The target was a phosphate-binding protein from Gemmatimonadaceae. The binding site was a patch of helix and loop that mixed small and hydrophobic side chains with glutamines and positively charged arginines, and the binder was a nanobody of 112 residues.

Target sequence: MHIHSSLLVMARVALCLAVTGCTRAADAHVPAGAVITLAGSTSIQPFAERWAEEYAGGRIIVQSGGSTAGIKAAHDGTADIGMSSRALQPAETAGLVETVVARDGIAVIVHASNPVRALTYAQLRAIYGGTIRNWRQLGGPDAAITVITREDGSGTRDAFEQFVMGASHEITASALVTAYSGGLRKMVSQDPNAIGYVTFSQLNPQVHALAIDGVTPTEPSIASGAYRLQRPFVFLTRGAPQGAAQQFIAYVLSDAGQRIARAEGLAPVTIQ

Starting nanobody sequence: EVQLVESGGGLVQAGGSLRLSCVASGIDSWVNFQAWYRQPPGNERDWVATIESDTIDYADSVKGRFTVSRDNAKNTLYLQMNSLEPEDTATYYCWDVDRDIWGQGTLVTVSS

Predicted complex (target, then binder):
């Protein structure tokens, strides 16, 4: 194993240097620039962690906080790469470069035991707006609907609102709010009467994804565009990516990085 | 364009009856998912009844007193309201759930 290998290190060692003697090896330095920090979307976080785990070019620290926090962290330089699971607003774009790293669908979920399996967009909007408040109005059990949404600054919430609620409807004030995508899925999995939404790739058997307007969210229906509730996953940097950030983003966009996206159920991006 | 127009509201004494109509225009066949809602003065709109296909369901507060029916040939949804109580005072709306279209409402006032 490492015997055919190199280590004369020195391991000590040090670097530079070079010569006939054993020195402070010459000092093999751990590059200080090998550590980069990602911050933002809780929907991107598990994929960023998977990319970080497989990445050989350095240490990647992944922090969450939601897409709006990720955009701010990129602006402020408190993260090397911001993560957003929504498109940026024009006021957010100054000084940032956006790199789309994948596309994903937003699944609308209910508890696995809920007999309601499909909604129209109008029914979904009415549920989230508070006009439909009991599952019996939709052919389900006589039970109040527990509406669950994400916090302000969530890219998943912003995308959901844009596609489902539009400009003229707001999510009901009686909705329960949770701060991250995994928490929303967990709340739905524990409440037979709950409805929520999460990125499609984060579904598990404890929840059921609804068909919307007759289209079930699946890898093919998301890839073809038949399932309309979709959004980009975006990495953000201050100016063009440089150094360790550039190397990591290039890895994510490489065949290897995009195979990870595909294996996790995301739609890969086309490299220009 | 599809429009819904309610009619049949008015002033009635407690214990009385009214029949509301909701006529859909601009559509060949109006048979899908429809509902009656009401909005008491100063309050949110409340569910009264839903009809989907031939299945009808009622809010508990009106069950047994109100009856929904539909005339598909006339694109008309009806609400027969019997044994009216002062608490039934509201503006009544019909709703095409799948098109997300509301009528403008008809006022029902139940006096004691």
């Amino acid at each position: 194993m490492h015997i055919h290998s190199s280590l004369l290190v020195m391991a000590r060692v040090a670097l530079c240097l070079a010569v006939t003697g054993c020195t402070r090896a010459a000092d093999a330095h751990v590059p200080a620039g090998a550590v980069i920090t990602l911050a933002g979307s809780t929907s991107i976080q598990p994929f960023a962690e998977r990319w970080a785990e497989e990445y050989a070019g350095g240490r990647i620290i992944v922090q969450s906080g939601g897409s709006t926090a990720g955009i701010k962290a990129a602006h402020d330089g408190t993260a090397d790469i911001g993560m957003s699971s929504r498109a940026l607003q024009p006021a957010e774009t100054a000084g940032l470069v956006e790199t789309v790293v994948a596309r994903d669908g937003i699944a609308v979920i209910v508890h696995a035991s809920n007999p309601v399996r499909a909604l129209t967009y109008a029914q979904l909007r009415a549920i989230y707006g508070g006009t439909i408040r009991n599952w019996r109005q939709l052919g389900g059990p006589d039970a109040a609907i527990t509406v669950i949404t994400r916090e302000d600054g969530s890219g998943t919430r912003d995308a959901f609102e844009q596609f489902v609620m539009g400009a003229s409807h707001e999510i009901t004030a009686s909705a329960l709010v949770t701060a991250y995508s995994g928490g929303l899925r967990k709340m739905v999995s524990q409440d037979p009467n709950a409805i929520g939404y999460v990125t499609f790739s984060q579904l598990n058997p404890q929840v059921h994804a609804l068909a919307i307007d007759g289209v079930t969210p699946t890898e093919p229906s998301i890839a073809s565009g038949a399932y309309r509730l979709q959004r980009p996953f975006v990495f953000l940097t201050r100016g063009a990516p440089q150094g360790a950030a550039q190397q990591f983003i290039a890895y994510v966009l490489s065949d290897a990085g995009q195979r990870i996206a595909r294996a996790e159920g995301l739609a890969p991006v086309t490299i220009q | 364009e599809v429009q819904l127009v309610e009619s049949g509201g008015g002033l009635v004494q407690a214990g009385g009856s009214l029949r509301l109509s909701c006529v859909a225009s601009g559509i060949d066949s109006w048979v899908n998912f429809q509902a009656w809602y009401r909005q008491p003065p100063g309050n949110e709109r409340d569910w009264v009844a839903t009809i989907e296909s031939d299945t009808i369901d009622y809010a508990d507060s009106v069950k047994g007193r109100f009856t929904v029916s539909r005339d598909n040939a006339k694109n008309t949804l009806y609400l027969q309201m019997n044994s009216l109580e002062p608490e039934d005072t509201a503006t009544y709306y019909c709703w095409d759930v799948d098109r997300d279209i509301w009528g403008q409402g008809t006022l029902v006032t139940v006096s004691s």

Residues were numbered sequentially along each chain, with no antibody numbering scheme. All structures were modeled, and the effects on binding drawn from them are estimates that no experiment has checked.

In the starting model, the nanobody's Tyr37, Trp47, Trp95 and Trp102 lay against the target's Ala126, Thr131, Ile132, Arg136 and Gln137. Its Asp46, Asp57, Asp60 and Asp100 formed salt bridges with target arginines. Each mutant was compared with the parent sequence, meaning the best design up to that point.

The first mutant combined T50S in CDR2 with V97P in CDR3. Thr50 had grazed the target's Gln137, and Val97 its Ala122, Gln123 and Ile132. Predicted affinity fell, and the pair was discarded. The mutant could not be placed reliably on the target. Proline may have constrained the CDR3 backbone, but the two mutations were not separated.

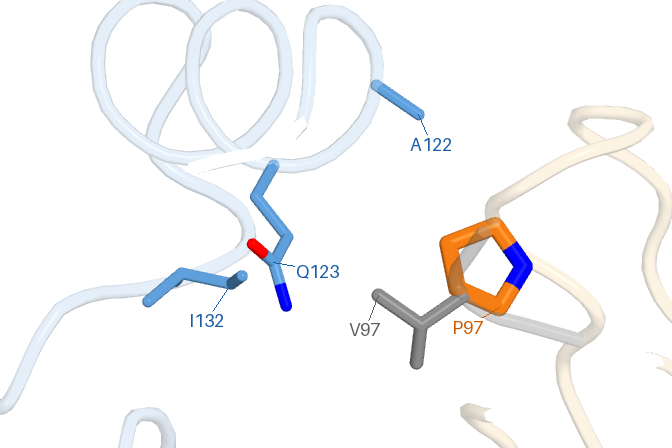
V97P beside target Ala122, Gln123 and Ile132, with the old side chain gray, the new one orange and target residues blue. In every panel, a dashed line is a polar contact in that particular model; the discussion ignores those that don't recur across predictions.

Y58L in CDR2 was paired with D98F in CDR3. The backbone of Tyr58 had hydrogen-bonded to target Arg136, and Asp98 to target Gln123. The combination was computed to be unfavorable and was dropped. No dependable binding geometry emerged. Phenylalanine could not have reproduced the aspartate's polar contact, although either mutation might have been responsible.

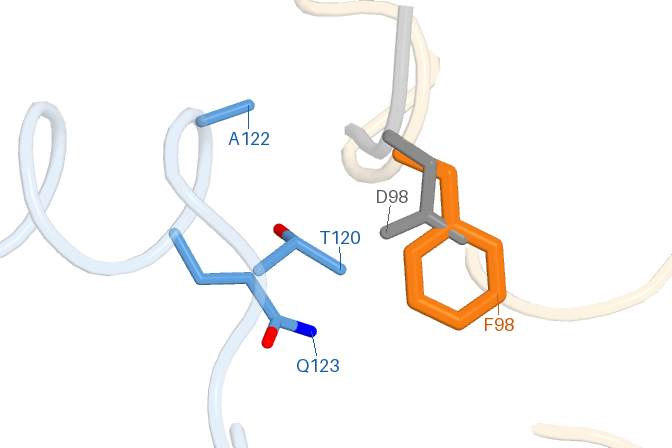
D98F with target Thr120, Ala122 and Gln123.

V31N and F33Y both lay in CDR1. Val31 had made no lasting contact, whereas Phe33 had packed against the target's Gln123 and Leu138. Predicted affinity rose, and this mutant became the parent sequence. Asn31 also stayed clear of the target. Tyr33 still rested on Gln123 and traded the Leu138 contact for a hydrogen bond to the backbone of Gln137, while the nanobody's Asp100 gained a hydrogen bond to target His169. The added hydroxyl was a plausible cause, though this pair alone could not establish it.

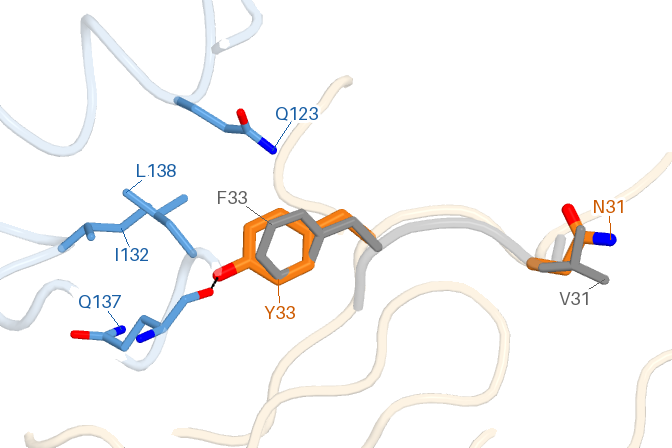
F33Y and V31N, shown with target Gln123, Ile132, Gln137 and Leu138.

V97T replaced a valine that only brushed target Ala122 and Gln123. The mutation was predicted to be deleterious, so valine stayed. Thr97 packed more closely against the same residues, so contact alone did not explain the result. Its hydroxyl may have been shielded from water without finding a partner.

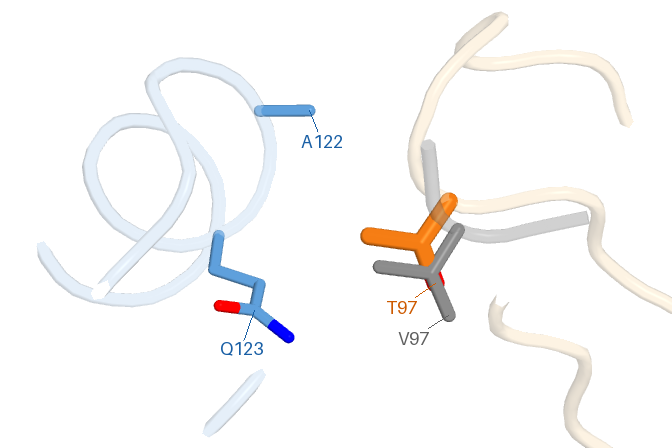
V97T next to target Ala122 and Gln123.

Y33R and D57K together replaced the tyrosine bonded to the target's Gln137 backbone and the CDR2 aspartate paired with its Arg136. Predicted affinity fell sharply, and neither was kept. The model gave no trustworthy arrangement of the complex. Adding positive charge to face an arginine-rich surface probably caused repulsion, though the share of each mutation was unknown.

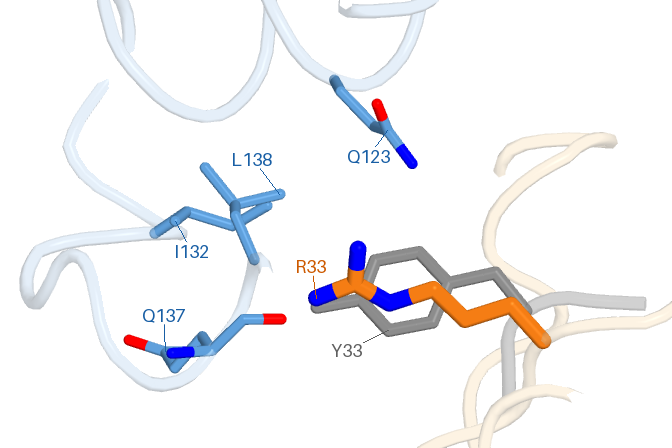
Y33R, laid onto the parent's pose, with target Gln123, Ile132, Gln137 and Leu138.

Y33I exchanged the same tyrosine, with its packing on target Gln123 and its bond to Gln137, for a branched aliphatic residue. This was computed to be strongly unfavorable and was rejected. The binding mode became uncertain. Isoleucine lacked both the flat ring and the hydroxyl, suggesting that hydrophobicity was not enough here.

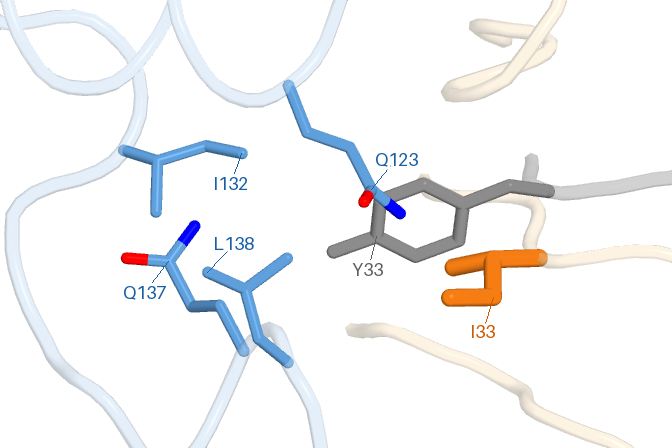
Y33I amid target Gln123, Ile132, Gln137 and Leu138.

Y33F with D57N removed the hydroxyl that had reached the target's Gln137 backbone and the charge that had paired with its Arg136. Predicted affinity declined, leaving the parent sequence unchanged. Phe33 packed on Gln123 and Leu138, and Asn57 lay against Arg136 and hydrogen-bonded to its backbone. Both still met the target, but the lost tyrosine bond, the lost salt bridge or both could have accounted for the decline.

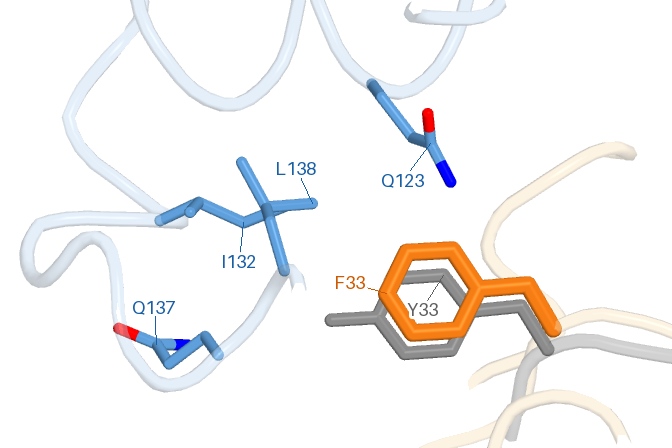
Y33F with target Gln123, Ile132, Gln137 and Leu138.

D100M altered the CDR3 aspartate that formed a salt bridge with target Arg125 and a hydrogen bond with His169. It was predicted to be highly deleterious, and aspartate was retained. The mutant had no well-defined position on the target. Methionine, uncharged and largely nonpolar, presumably could replace neither interaction.

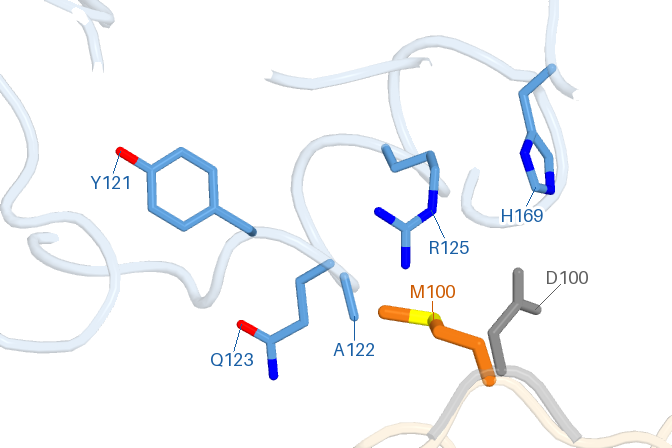
D100M, superimposed on the parent's pose, with target Tyr121, Ala122, Gln123, Arg125 and His169.

Y33S kept a hydroxyl but removed the ring that had lain on target Gln123 and carried that hydroxyl to Gln137. Predicted affinity fell, and the mutant was set aside. Ser33 made no persistent contact, and the bond from nanobody Asp100 to target His169 disappeared. Serine was probably too short to reach, although the contacts did not explain why it fared less poorly than isoleucine.

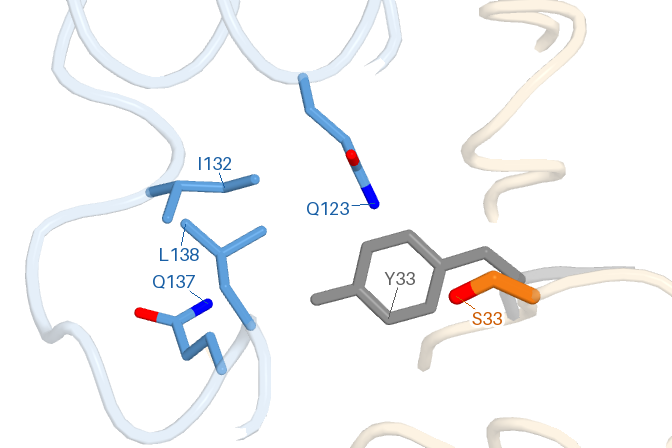
Y33S with target Gln123, Ile132, Gln137 and Leu138.

V97A shortened the valine that lightly touched target Ala122 and Gln123. The mutation was computed to be favorable and entered the parent sequence. Ala97 made only glancing contact with Ala122 and Arg125, but the nanobody's Tyr33 now also packed on target Ile132. Removing bulk may have let the surfaces settle together, which threonine, about the size of valine, would not have allowed.

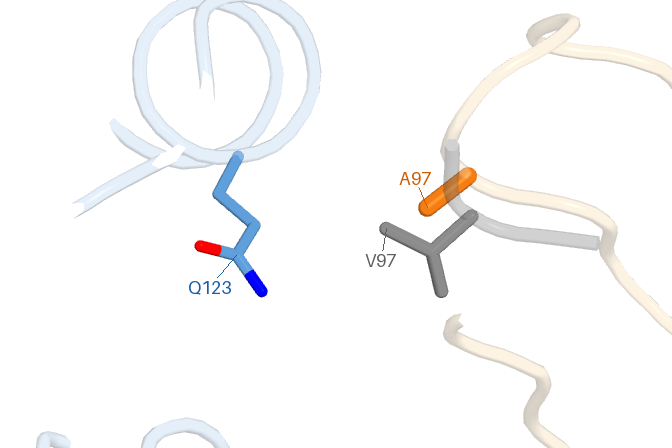
V97A near target Gln123.

D57Y replaced an aspartate that, in this parent, rested against target Arg136 without its earlier salt bridge. Predicted affinity rose, and the mutation was carried forward. Tyr57 spread over the target's Gln137, Leu138 and Gly139. The broad ring probably covered a surface that aspartate and asparagine were too short to reach.

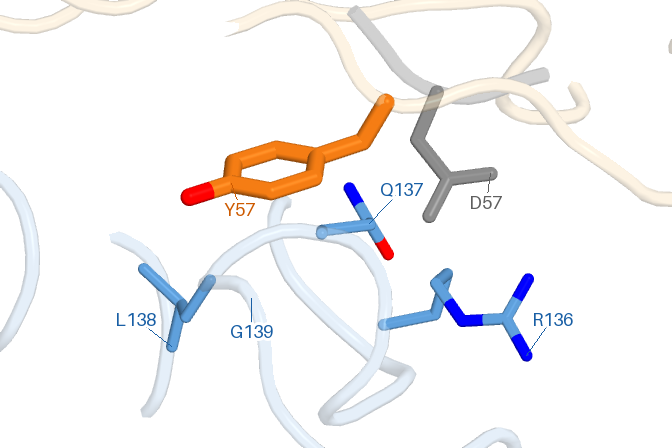
D57Y with target Arg136, Gln137, Leu138 and Gly139.

D28T changed a CDR1 residue that had no regular contact with the target. It was predicted to be essentially neutral and was not adopted. Thr28 likewise remained away from the interface, which probably made the exchange unimportant.

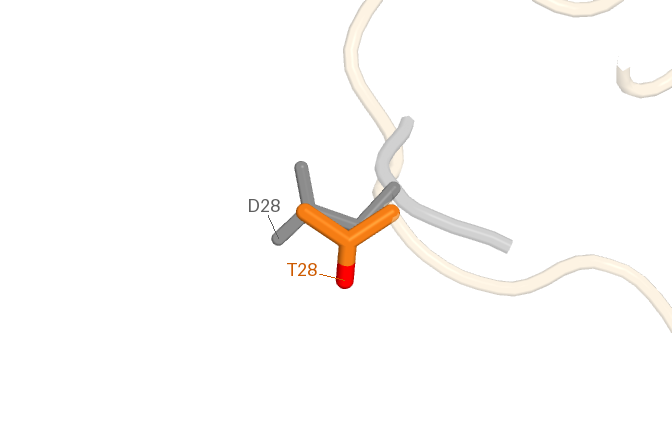
D28T, with no target residue near enough to be drawn.

D54G in CDR2 was combined with D98M in CDR3. Asp54 had not engaged the target, and Asp98 by now only skimmed its Ala122 and Arg125. Predicted affinity dropped steeply, so both aspartates stayed. The complex could not be modeled with confidence. Such sparse contacts did not explain the loss, which might have reflected altered loop shape or less negative charge facing a basic site.

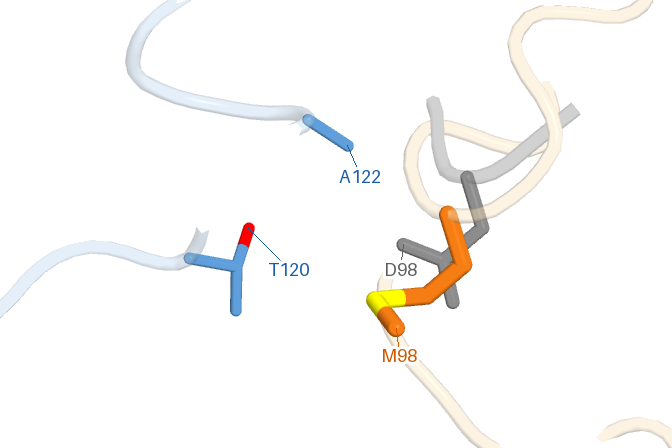
D98M beside target Thr120 and Ala122.

Y57G removed the ring that covered target Gln137, Leu138 and Gly139. This was computed to be very unfavorable, and tyrosine remained. Gly57 had no stable contact, supporting the inference that the ring's packing mattered, though glycine may also have loosened CDR2.

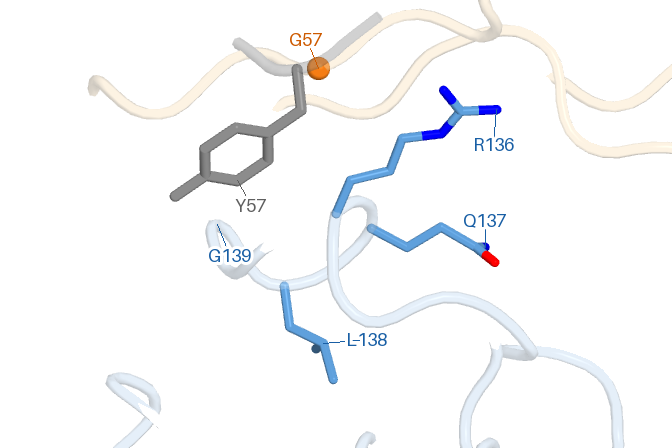
Y57G with target Arg136, Gln137, Leu138 and Gly139.

Y33F was then made alone. Tyr33 had been packing on target Gln123, Ile132 and Gln137 and hydrogen-bonding to the Gln137 backbone. The mutation was predicted to be deleterious and was not kept. Phe33 packed on Gln123, Ile132 and Leu138 but made no hydrogen bond. Because only the hydroxyl differed, this comparison supported a role for it in the earlier gain from V31N and F33Y.

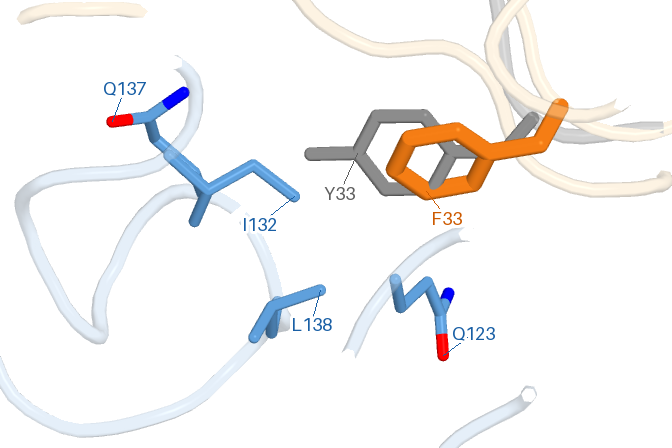
Y33F alone, with target Gln123, Ile132, Gln137 and Leu138.

The best design carried V31N, F33Y, D57Y and V97A. Its predicted affinity was far higher than that of the starting nanobody, and its interface was modeled with moderate confidence.

Final nanobody sequence: EVQLVESGGGLVQAGGSLRLSCVASGIDSWNNYQAWYRQPPGNERDWVATIESDTIYYADSVKGRFTVSRDNAKNTLYLQMNSLEPEDTATYYCWDADRDIWGQGTLVTVSS

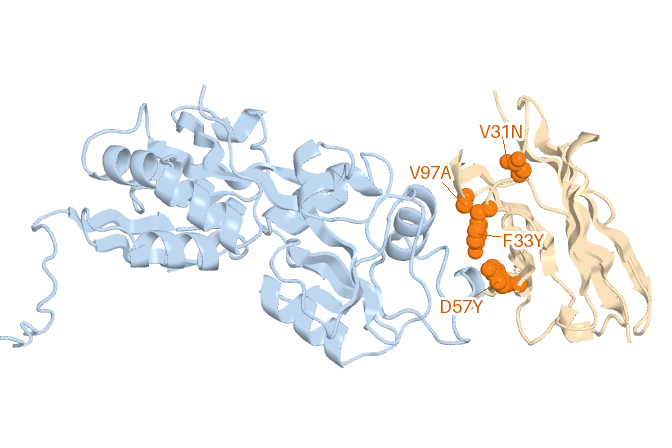
The whole final complex, with the target pale blue, the nanobody pale orange and the side chains that differ from the start as orange spheres.

The predictions favored tyrosine at two nanobody positions: at 33, to pack on target Gln123 and Ile132 while bonding to the Gln137 backbone, and at 57, to cover Gln137 through Gly139. In CDR3 they favored a small alanine at 97, whose backbone bonded to target Arg125 in the final model, and aspartate at 100, bonded to target His169. The nanobody's Tyr37, Trp47, Trp95 and Trp102 supplied aromatic packing, and its Asp60 paired with target Arg136, although none of these was varied.

The predictions argued against removing the ring or hydroxyl at 33, glycine at 57, threonine at 97 and methionine at 100. Less certainly, because the mutations came in pairs, they also disfavored positive charge at 33 and 57, proline at 97 and hydrophobic replacements for Asp98.